# Changing a nanobody against a DUF3139 protein

The target is a DUF3139 domain-containing protein from Nitrospirota.

Target sequence: MRAVDTMTHETPAALPPVPFLRRRSVRLALYGVLGAILLGMLTWRFLPYYQYTSLDEAIAKKRVVVGMSREQVLKSWGSPYKIDVTYTDSGTRRELWVFEDWIDSATVKHRYLYFEENALVGGWY

Starting nanobody, numbered sequentially along the chain: QVQLVESGGGLVQPGRSLRLSCAASGYTIEYFGMAWYRQAPGKQRELVASIDPFGSTDYADSVKGRFTISRDNGKNTVYLQMNSLKPEDTAVYYCNVELGDYWGQGTQVTVSS

Modelled complex:
Amino acid sequence: MRAVDTMTHETPAALPPVPFLRRRSVRLALYGVLGAILLGMLTWRFLPYYQYTSLDEAIAKKRVVVGMSREQVLKSWGSPYKIDVTYTDSGTRRELWVFEDWIDSATVKHRYLYFEENALVGGWY
Amino acid sequence: QVQLVESGGGLVQPGRSLRLSCAASGYTIEYFGMAWYRQAPGKQRELVASIDPFGSTDYADSVKGRFTISRDNGKNTVYLQMNSLKPEDTAVYYCNVELGDYWGQGTQVTVSS
């Protein structure tokens, strides 16, 4: 037989210990975590402002949006002509608010708002 | 976030039919009045059809008898079935939630030979 290179003693060069790499990786990970925390804190800081401003803007423009409370609708549209209260079989309170719009002395149109509990859930003409 | 997405528009020959759909997301339409409007180039937007939560409908005179509005609350969708289309029906059709002032982006309907 020939020389089969049974030689597997090309020992892989020992990799140097990696204390420097580990230290660098730890710092990069910490910077990433701190950056994410900081970004999260900044977005959380402004989230109520955006929600609050949007709702106040709707009220200022005399608009109603789904989810408004009765008080918020009162601030936007004022008092209705009539409120009909009903309850479902499960006891959920529902309110139908009727608004009157007089086009002239003989013509009235209605706007209807529908509430479940204290939240606006619908409306029509 | 309330969104209305219209679909079903296109180019059709006079006398043919189209069915428009308006899929709502971000709220349920069950307790809302819904409407279709259209706007032709150079004209004011006009009401085409409306439907209240109880199924009562109203139509513009120009489409009465040819168009039918309907709703499927289970799919949160409103439809406009347009039959016997005429060139005068050419417009961008918009879906609208009554009293909420929510509008879709519109779908083009073109009726031409």

All structures and outcomes here are computed predictions, with no measured affinities behind them.

## The CDR loops and the target's C-terminal end

Q: What do p.Tyr31Phe in CDR1, p.Pro53Tyr in CDR2 and p.Asp101Gly in CDR3 do together?

A: The variant ranks far lower than the starting design, which remains the template for further changes. Binder Tyr31 loses a hydroxyl able to hydrogen-bond to target Arg94, Pro53 becomes bulkier beside target Trp124, and glycine cannot keep Asp101's salt bridge to target Arg63. No reliable complex emerges to show which matters most.

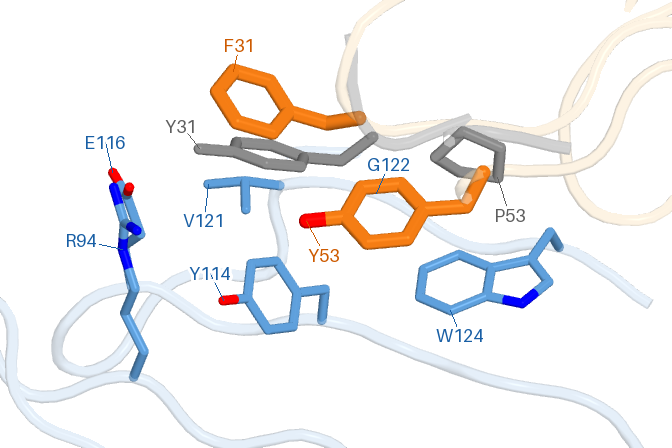
Changes p.Tyr31Phe and p.Pro53Tyr are overlaid on the template's pose near target Arg94 and Trp124, with old side chains gray, new ones orange and target residues blue. Each close-up shows one of several predicted models, with close polar atoms joined by dashes; some don't hold up in repeat predictions, and the text doesn't count them.

Q: What about p.Pro53Ala with the CDR3 changes p.Leu99Tyr and p.Tyr102His?

A: They are predicted to impair binding severely. In the template, binder Leu99 nestles against target Trp77, Arg111 and Gly123 through Tyr125, while binder Tyr102 only grazes target Val65. A larger, more polar residue at 99 may fit poorly, but the variant's placement is uncertain and losing the proline could also matter.

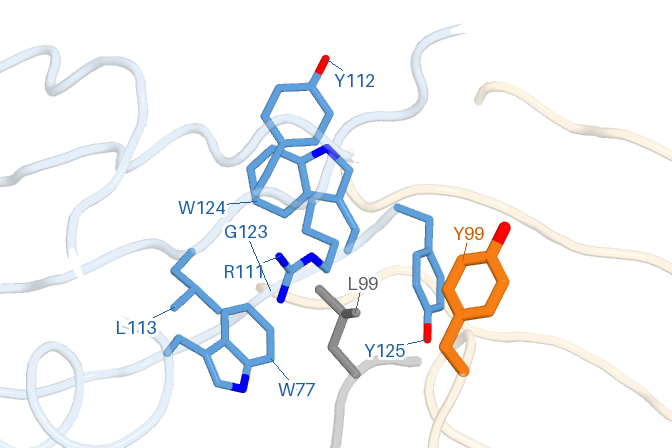
Change p.Leu99Tyr is overlaid on the template's pose beside target Trp77, Arg111 and Tyr125.

## CDR3 and the surface around target Tyr125

Q: How does p.Leu99Gly fare alone?

A: It scores far below the template. Glycine removes the side chain lying against target Trp77, Trp124 and Tyr125, and no dependable binding mode remains. This aromatic surface probably needs nonpolar cover, though added loop flexibility may also cost something.

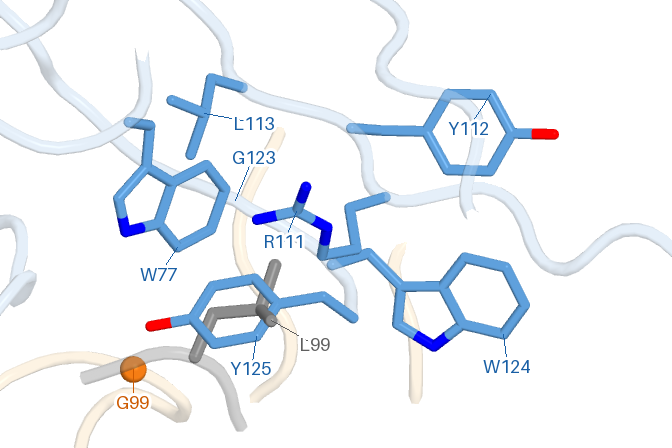
Change p.Leu99Gly is shown with target Trp77, Trp124 and Tyr125.

Q: And if p.Leu99Gly comes with p.Glu98Phe and p.Asp101Glu?

A: This is expected to be a much weaker binder. Binder Glu98's side chain, which lies against target Tyr125, is replaced, and the acid paired with target Arg63 grows longer. The new contacts are uncertain, and removing binder Leu99 could explain the result by itself.

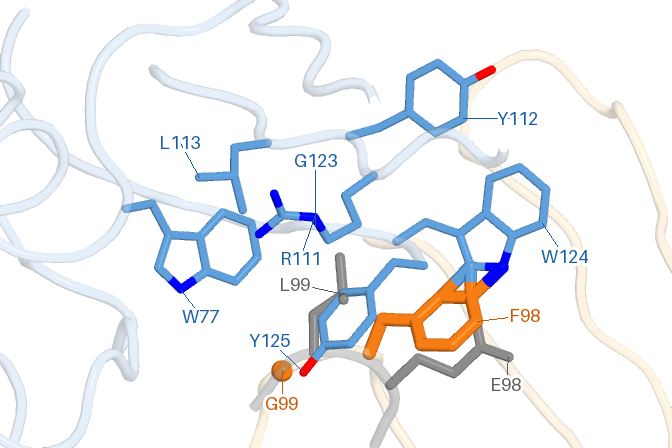
Changes p.Leu99Gly and p.Glu98Phe appear beside target Trp77, Arg111 and Tyr125.

Q: What does p.Glu98Phe do by itself?

A: It ranks higher and becomes the template. Binder Glu98 touches target Tyr125 and hydrogen-bonds to its backbone, whereas Phe98 spreads across target Trp77, Arg111, Leu113 and Gly123 through Tyr125. The ring takes over the patch held by binder Leu99, which shifts to target Val64 and Leu120. Burying more nonpolar surface plausibly outweighs losing that hydrogen bond and the one between binder Tyr31 and target Arg94.

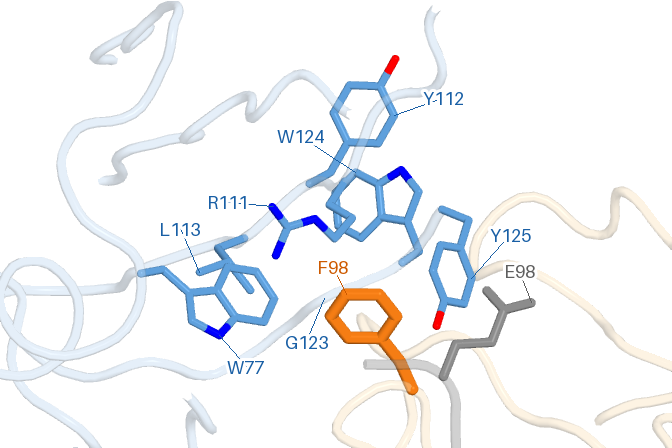
Change p.Glu98Phe is shown among target Trp77, Arg111, Leu113 and Tyr125.

## The loops around target Gly123 and Trp124

Q: What follows from p.Pro53Thr in CDR2?

A: It is expected to hurt binding greatly. Binder Pro53 rests on target Trp124, and with threonine the nanobody has no convincing placement. Proline both restrains a loop and offers a nonpolar ring to an aromatic face, so either property may be missed.

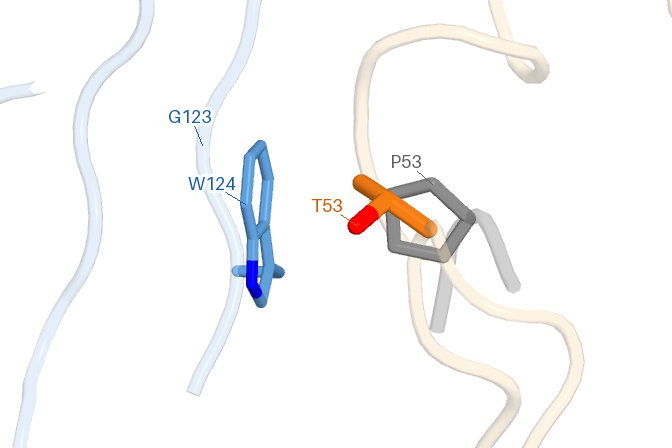
Change p.Pro53Thr is overlaid on the template's pose near target Gly123 and Trp124.

Q: How do p.Gly33Ala, p.Phe98Met and p.Leu99Gly fare together?

A: They rank far lower than the template. Binder Gly33 in CDR1 makes a backbone hydrogen bond with target Gly123, where an added methyl might crowd the chains. CDR3 also loses the ring at 98 and the leucine touching target Val64 and Leu120. The modelled complex is too uncertain to separate these effects.

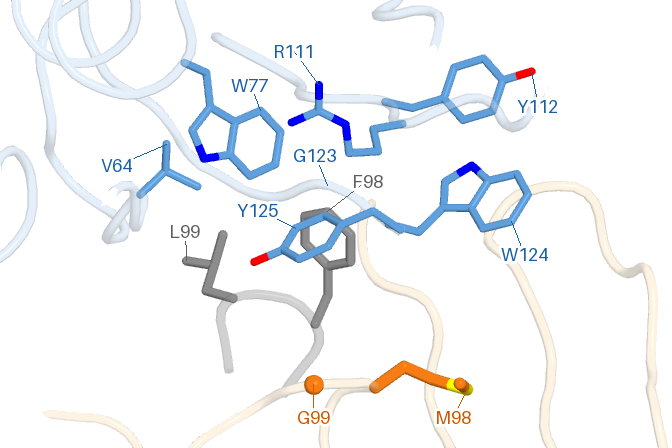
Changes p.Phe98Met and p.Leu99Gly appear with target Val64, Trp77 and Tyr125.

Q: What happens with p.Tyr31Arg, p.Phe32Leu and p.Pro53Ala?

A: This round scores far below the template. CDR1 gives up two rings, Tyr31 against target Tyr114 and Phe32 against target Val66, Val121 and Gly122, while CDR2 loses its proline. Poorer packing is a reasonable guess, although no trustworthy structure supports it.

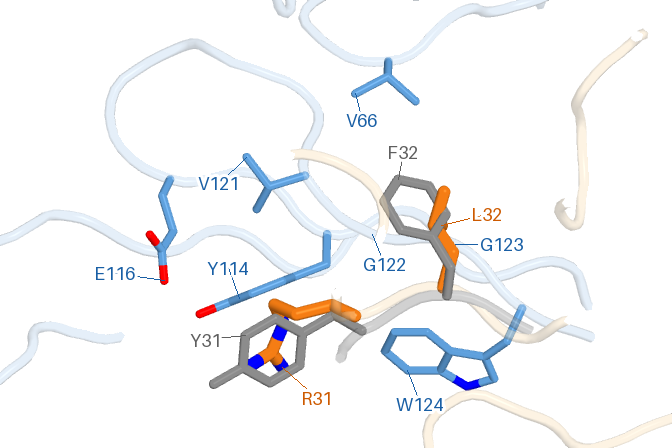
Changes p.Tyr31Arg and p.Phe32Leu are overlaid on the template's pose near target Val66, Tyr114 and Val121.

Q: What is the effect of p.Gly33Arg, p.Phe54Val and p.Leu99Val?

A: A much weaker binder is expected. Arginine adds bulk where the binder's backbone meets target Gly123. The valines have less reach than binder Phe54, on target Trp124, and binder Leu99, on target Val64 and Leu120. Crowding or gaps could be responsible, but the bound arrangement is unresolved.

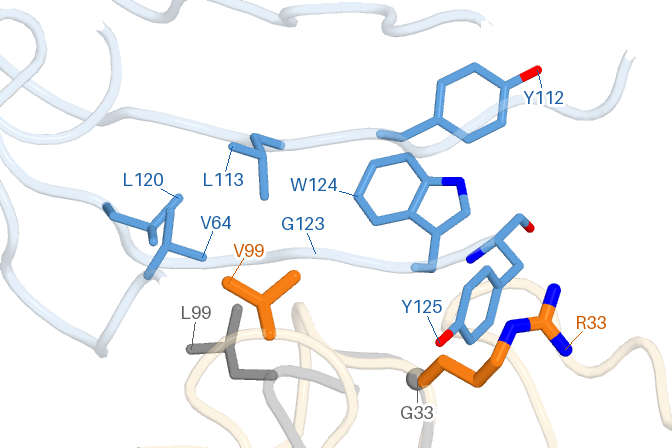
Changes p.Leu99Val and p.Gly33Arg are overlaid on the template's pose near target Val64, Leu120 and Gly123.

Q: Where does p.Phe54Glu rank?

A: It ranks far lower than the template. A carboxylate replaces the CDR2 ring lying against target Trp124, and the nanobody no longer settles into a clear position. Burying a charge against tryptophan is probably a poor substitute for nonpolar contact.

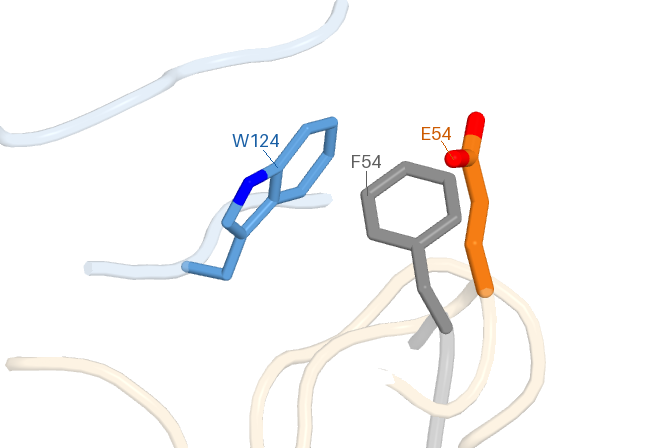
Change p.Phe54Glu is shown beside target Trp124.

Q: What comes of p.Phe32Tyr, p.Asp52Gly and p.Phe98Ser?

A: The set is predicted to impair binding sharply. Binder Phe32 gains a hydroxyl near target valines, and binder Asp52, which only brushes target Trp124, loses its side chain. Serine at 98 seems too small to cover target Trp77 and Leu113, but without a credible complex no single change takes the blame.

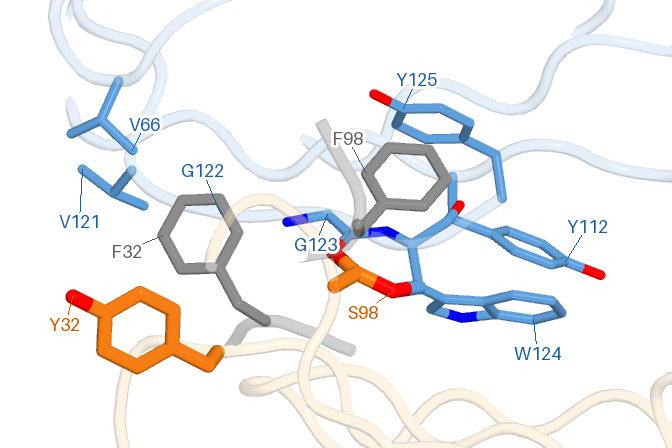
Changes p.Phe98Ser and p.Phe32Tyr appear with target Val66, Val121 and Tyr125.

Q: How about p.Phe32Asp, p.Asp52Glu and p.Pro53Ile?

A: These score far below the template. An acid replaces the binder ring facing target Val66 and Val121, while CDR2 gains a longer acid and a branched side chain near target Trp124. The new geometry is unclear, but charge on a nonpolar patch and the missing proline are both plausible causes.

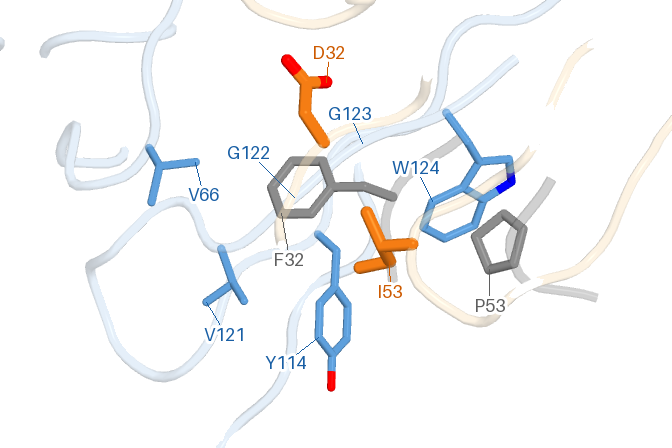
Changes p.Phe32Asp and p.Pro53Ile are shown with target Val66, Val121 and Trp124.

Q: What do p.Phe54Met, p.Phe98Arg and p.Leu99Phe do together?

A: They are predicted to improve binding, and all three enter the template. Binder Met54 keeps the contact with target Trp124. Binder Arg98 covers less than phenylalanine does, but lies against target Trp124 and pairs backbone to backbone with target Tyr125. Binder Phe99 keeps target Val64 and trades Leu120 for Val66, Gly122, Gly123 and Tyr125.

Elsewhere, binder Tyr31 gains packing against target Arg94 and Val121 and a hydrogen bond to target Glu116. Binder Phe32 leaves target Val121, and binder Asp101 loses its salt bridge to target Arg63. The broader contacts at 31 and 99 may outweigh these losses, though no change can be credited alone.

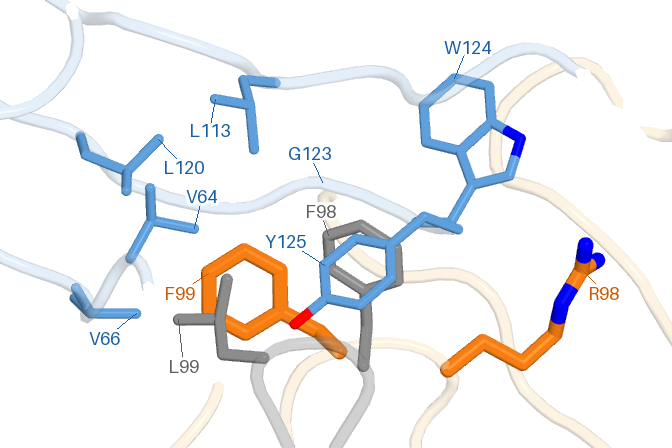
Changes p.Leu99Phe and p.Phe98Arg appear among target Val64, Val66, Trp124 and Tyr125.

Q: How does p.Pro53Ala fare on its own?

A: It ranks lower than the new template. Binder Pro53 now touches both Tyr114 and Trp124 of the target, whereas alanine reaches only Trp124. Together with the threonine round, this suggests that proline's shape or rigidity suits the site.

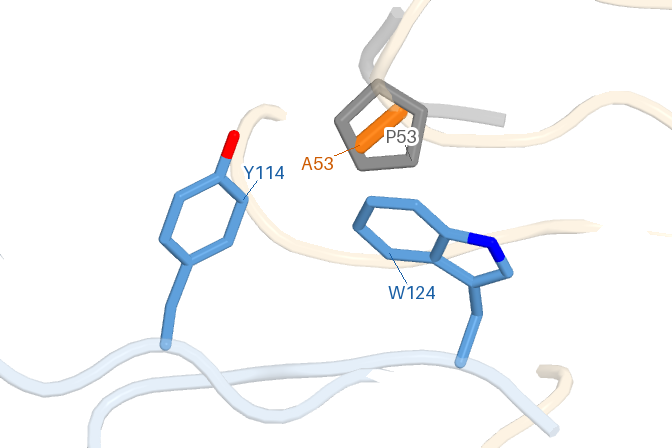
Change p.Pro53Ala is shown with target Tyr114 and Trp124.

## CDR1 and the target's strands

Q: What does p.Phe32Trp do?

A: It is expected to hurt binding greatly. Like phenylalanine, binder Trp32 touches target Val66 and Gly122, and it adds a hydrogen bond to the backbone of target Val121. However, binder Met54 loses contact with target Trp124. The larger ring may shift the neighboring loop, so an extra hydrogen bond need not mean a better interface.

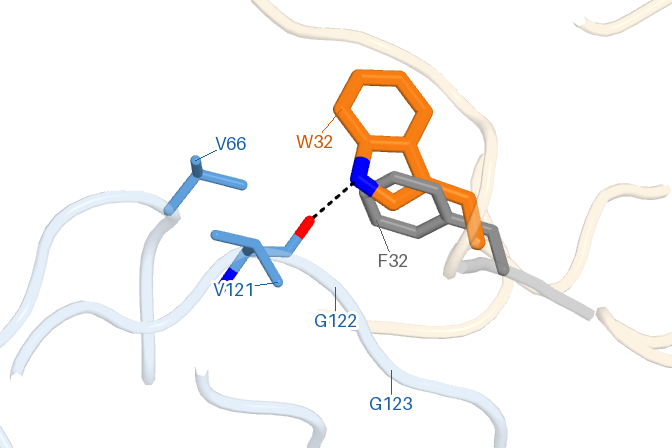
Change p.Phe32Trp appears beside target Val66, Val121 and Gly122.

Q: What is the effect of p.Tyr31Asp?

A: It scores far below the template. Binder Tyr31 hydrogen-bonds to target Arg94 and Glu116 while lying against target Tyr114 and Val121. The variant cannot be placed reliably, but aspartate is probably too short for both jobs and may repel target Glu116.

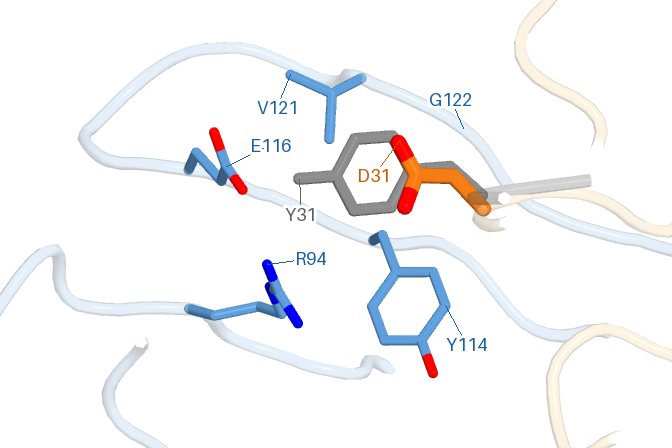
Change p.Tyr31Asp is overlaid on the template's pose near target Arg94, Tyr114 and Glu116.

Q: What happens with p.Tyr31His, p.Phe32Asn and p.Asp52Glu?

A: The variant is expected to be a much weaker binder. Histidine has less reach toward target Arg94 and Glu116, asparagine offers target Val66 an amide in place of a ring, and the acid beside target Trp124 lengthens. Any of these might contribute, as no clear binding mode emerges.

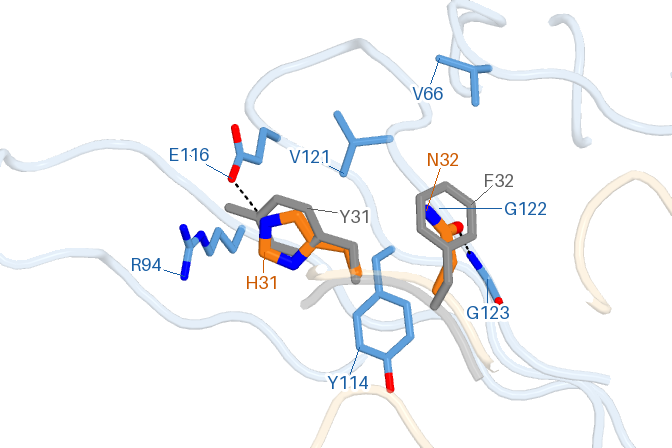
Changes p.Tyr31His and p.Phe32Asn are shown with target Val66, Arg94 and Glu116.

## The whole interface

The best design carries p.Phe54Met, p.Glu98Arg and p.Leu99Phe relative to the start. It ranks far higher than the starting nanobody, and its interface is predicted with moderate confidence.

Final sequence: QVQLVESGGGLVQPGRSLRLSCAASGYTIEYFGMAWYRQAPGKQRELVASIDPMGSTDYADSVKGRFTISRDNGKNTVYLQMNSLKPEDTAVYYCNVRFGDYWGQGTQVTVSS

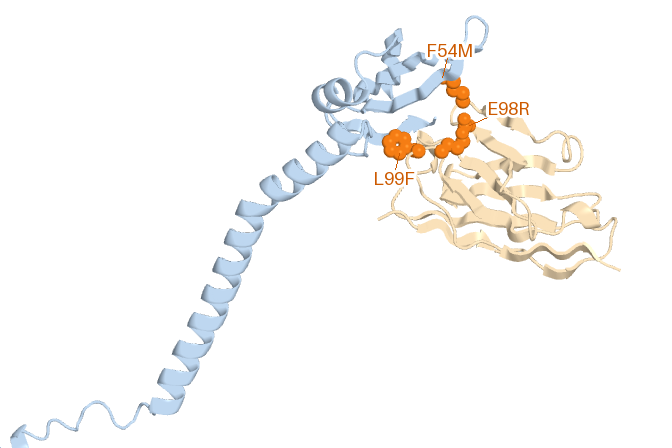
The final complex shows the target in pale blue and the binder in pale orange, with side chains that differ from the start as orange spheres.

The predictions favor a binder that pairs its backbone with the target's C-terminal stretch and surrounds it with close packing. Binder positions 31 and 33 hydrogen-bond to target Gly123, and positions 98 and 100 to target Tyr125.

In CDR1, they favor Tyr31, whose ring and hydroxyl suit a mixed polar and nonpolar site, and Phe32 against target Val66. Keeping Gly33 is prudent, though it is only changed in combinations. In CDR2, they favor Pro53 and a sizeable nonpolar residue at 54, phenylalanine or methionine, against target Trp124. In CDR3, they favor large side chains, either Phe98 with Leu99 or, ranking higher alongside Met54, Arg98 with Phe99. The salt bridge from binder Asp101 appears dispensable in that setting.

The changes to avoid, each predicted to hurt on its own, are aspartate at binder position 31, tryptophan at 32, threonine or alanine at 53, glutamate at 54 and glycine at 99.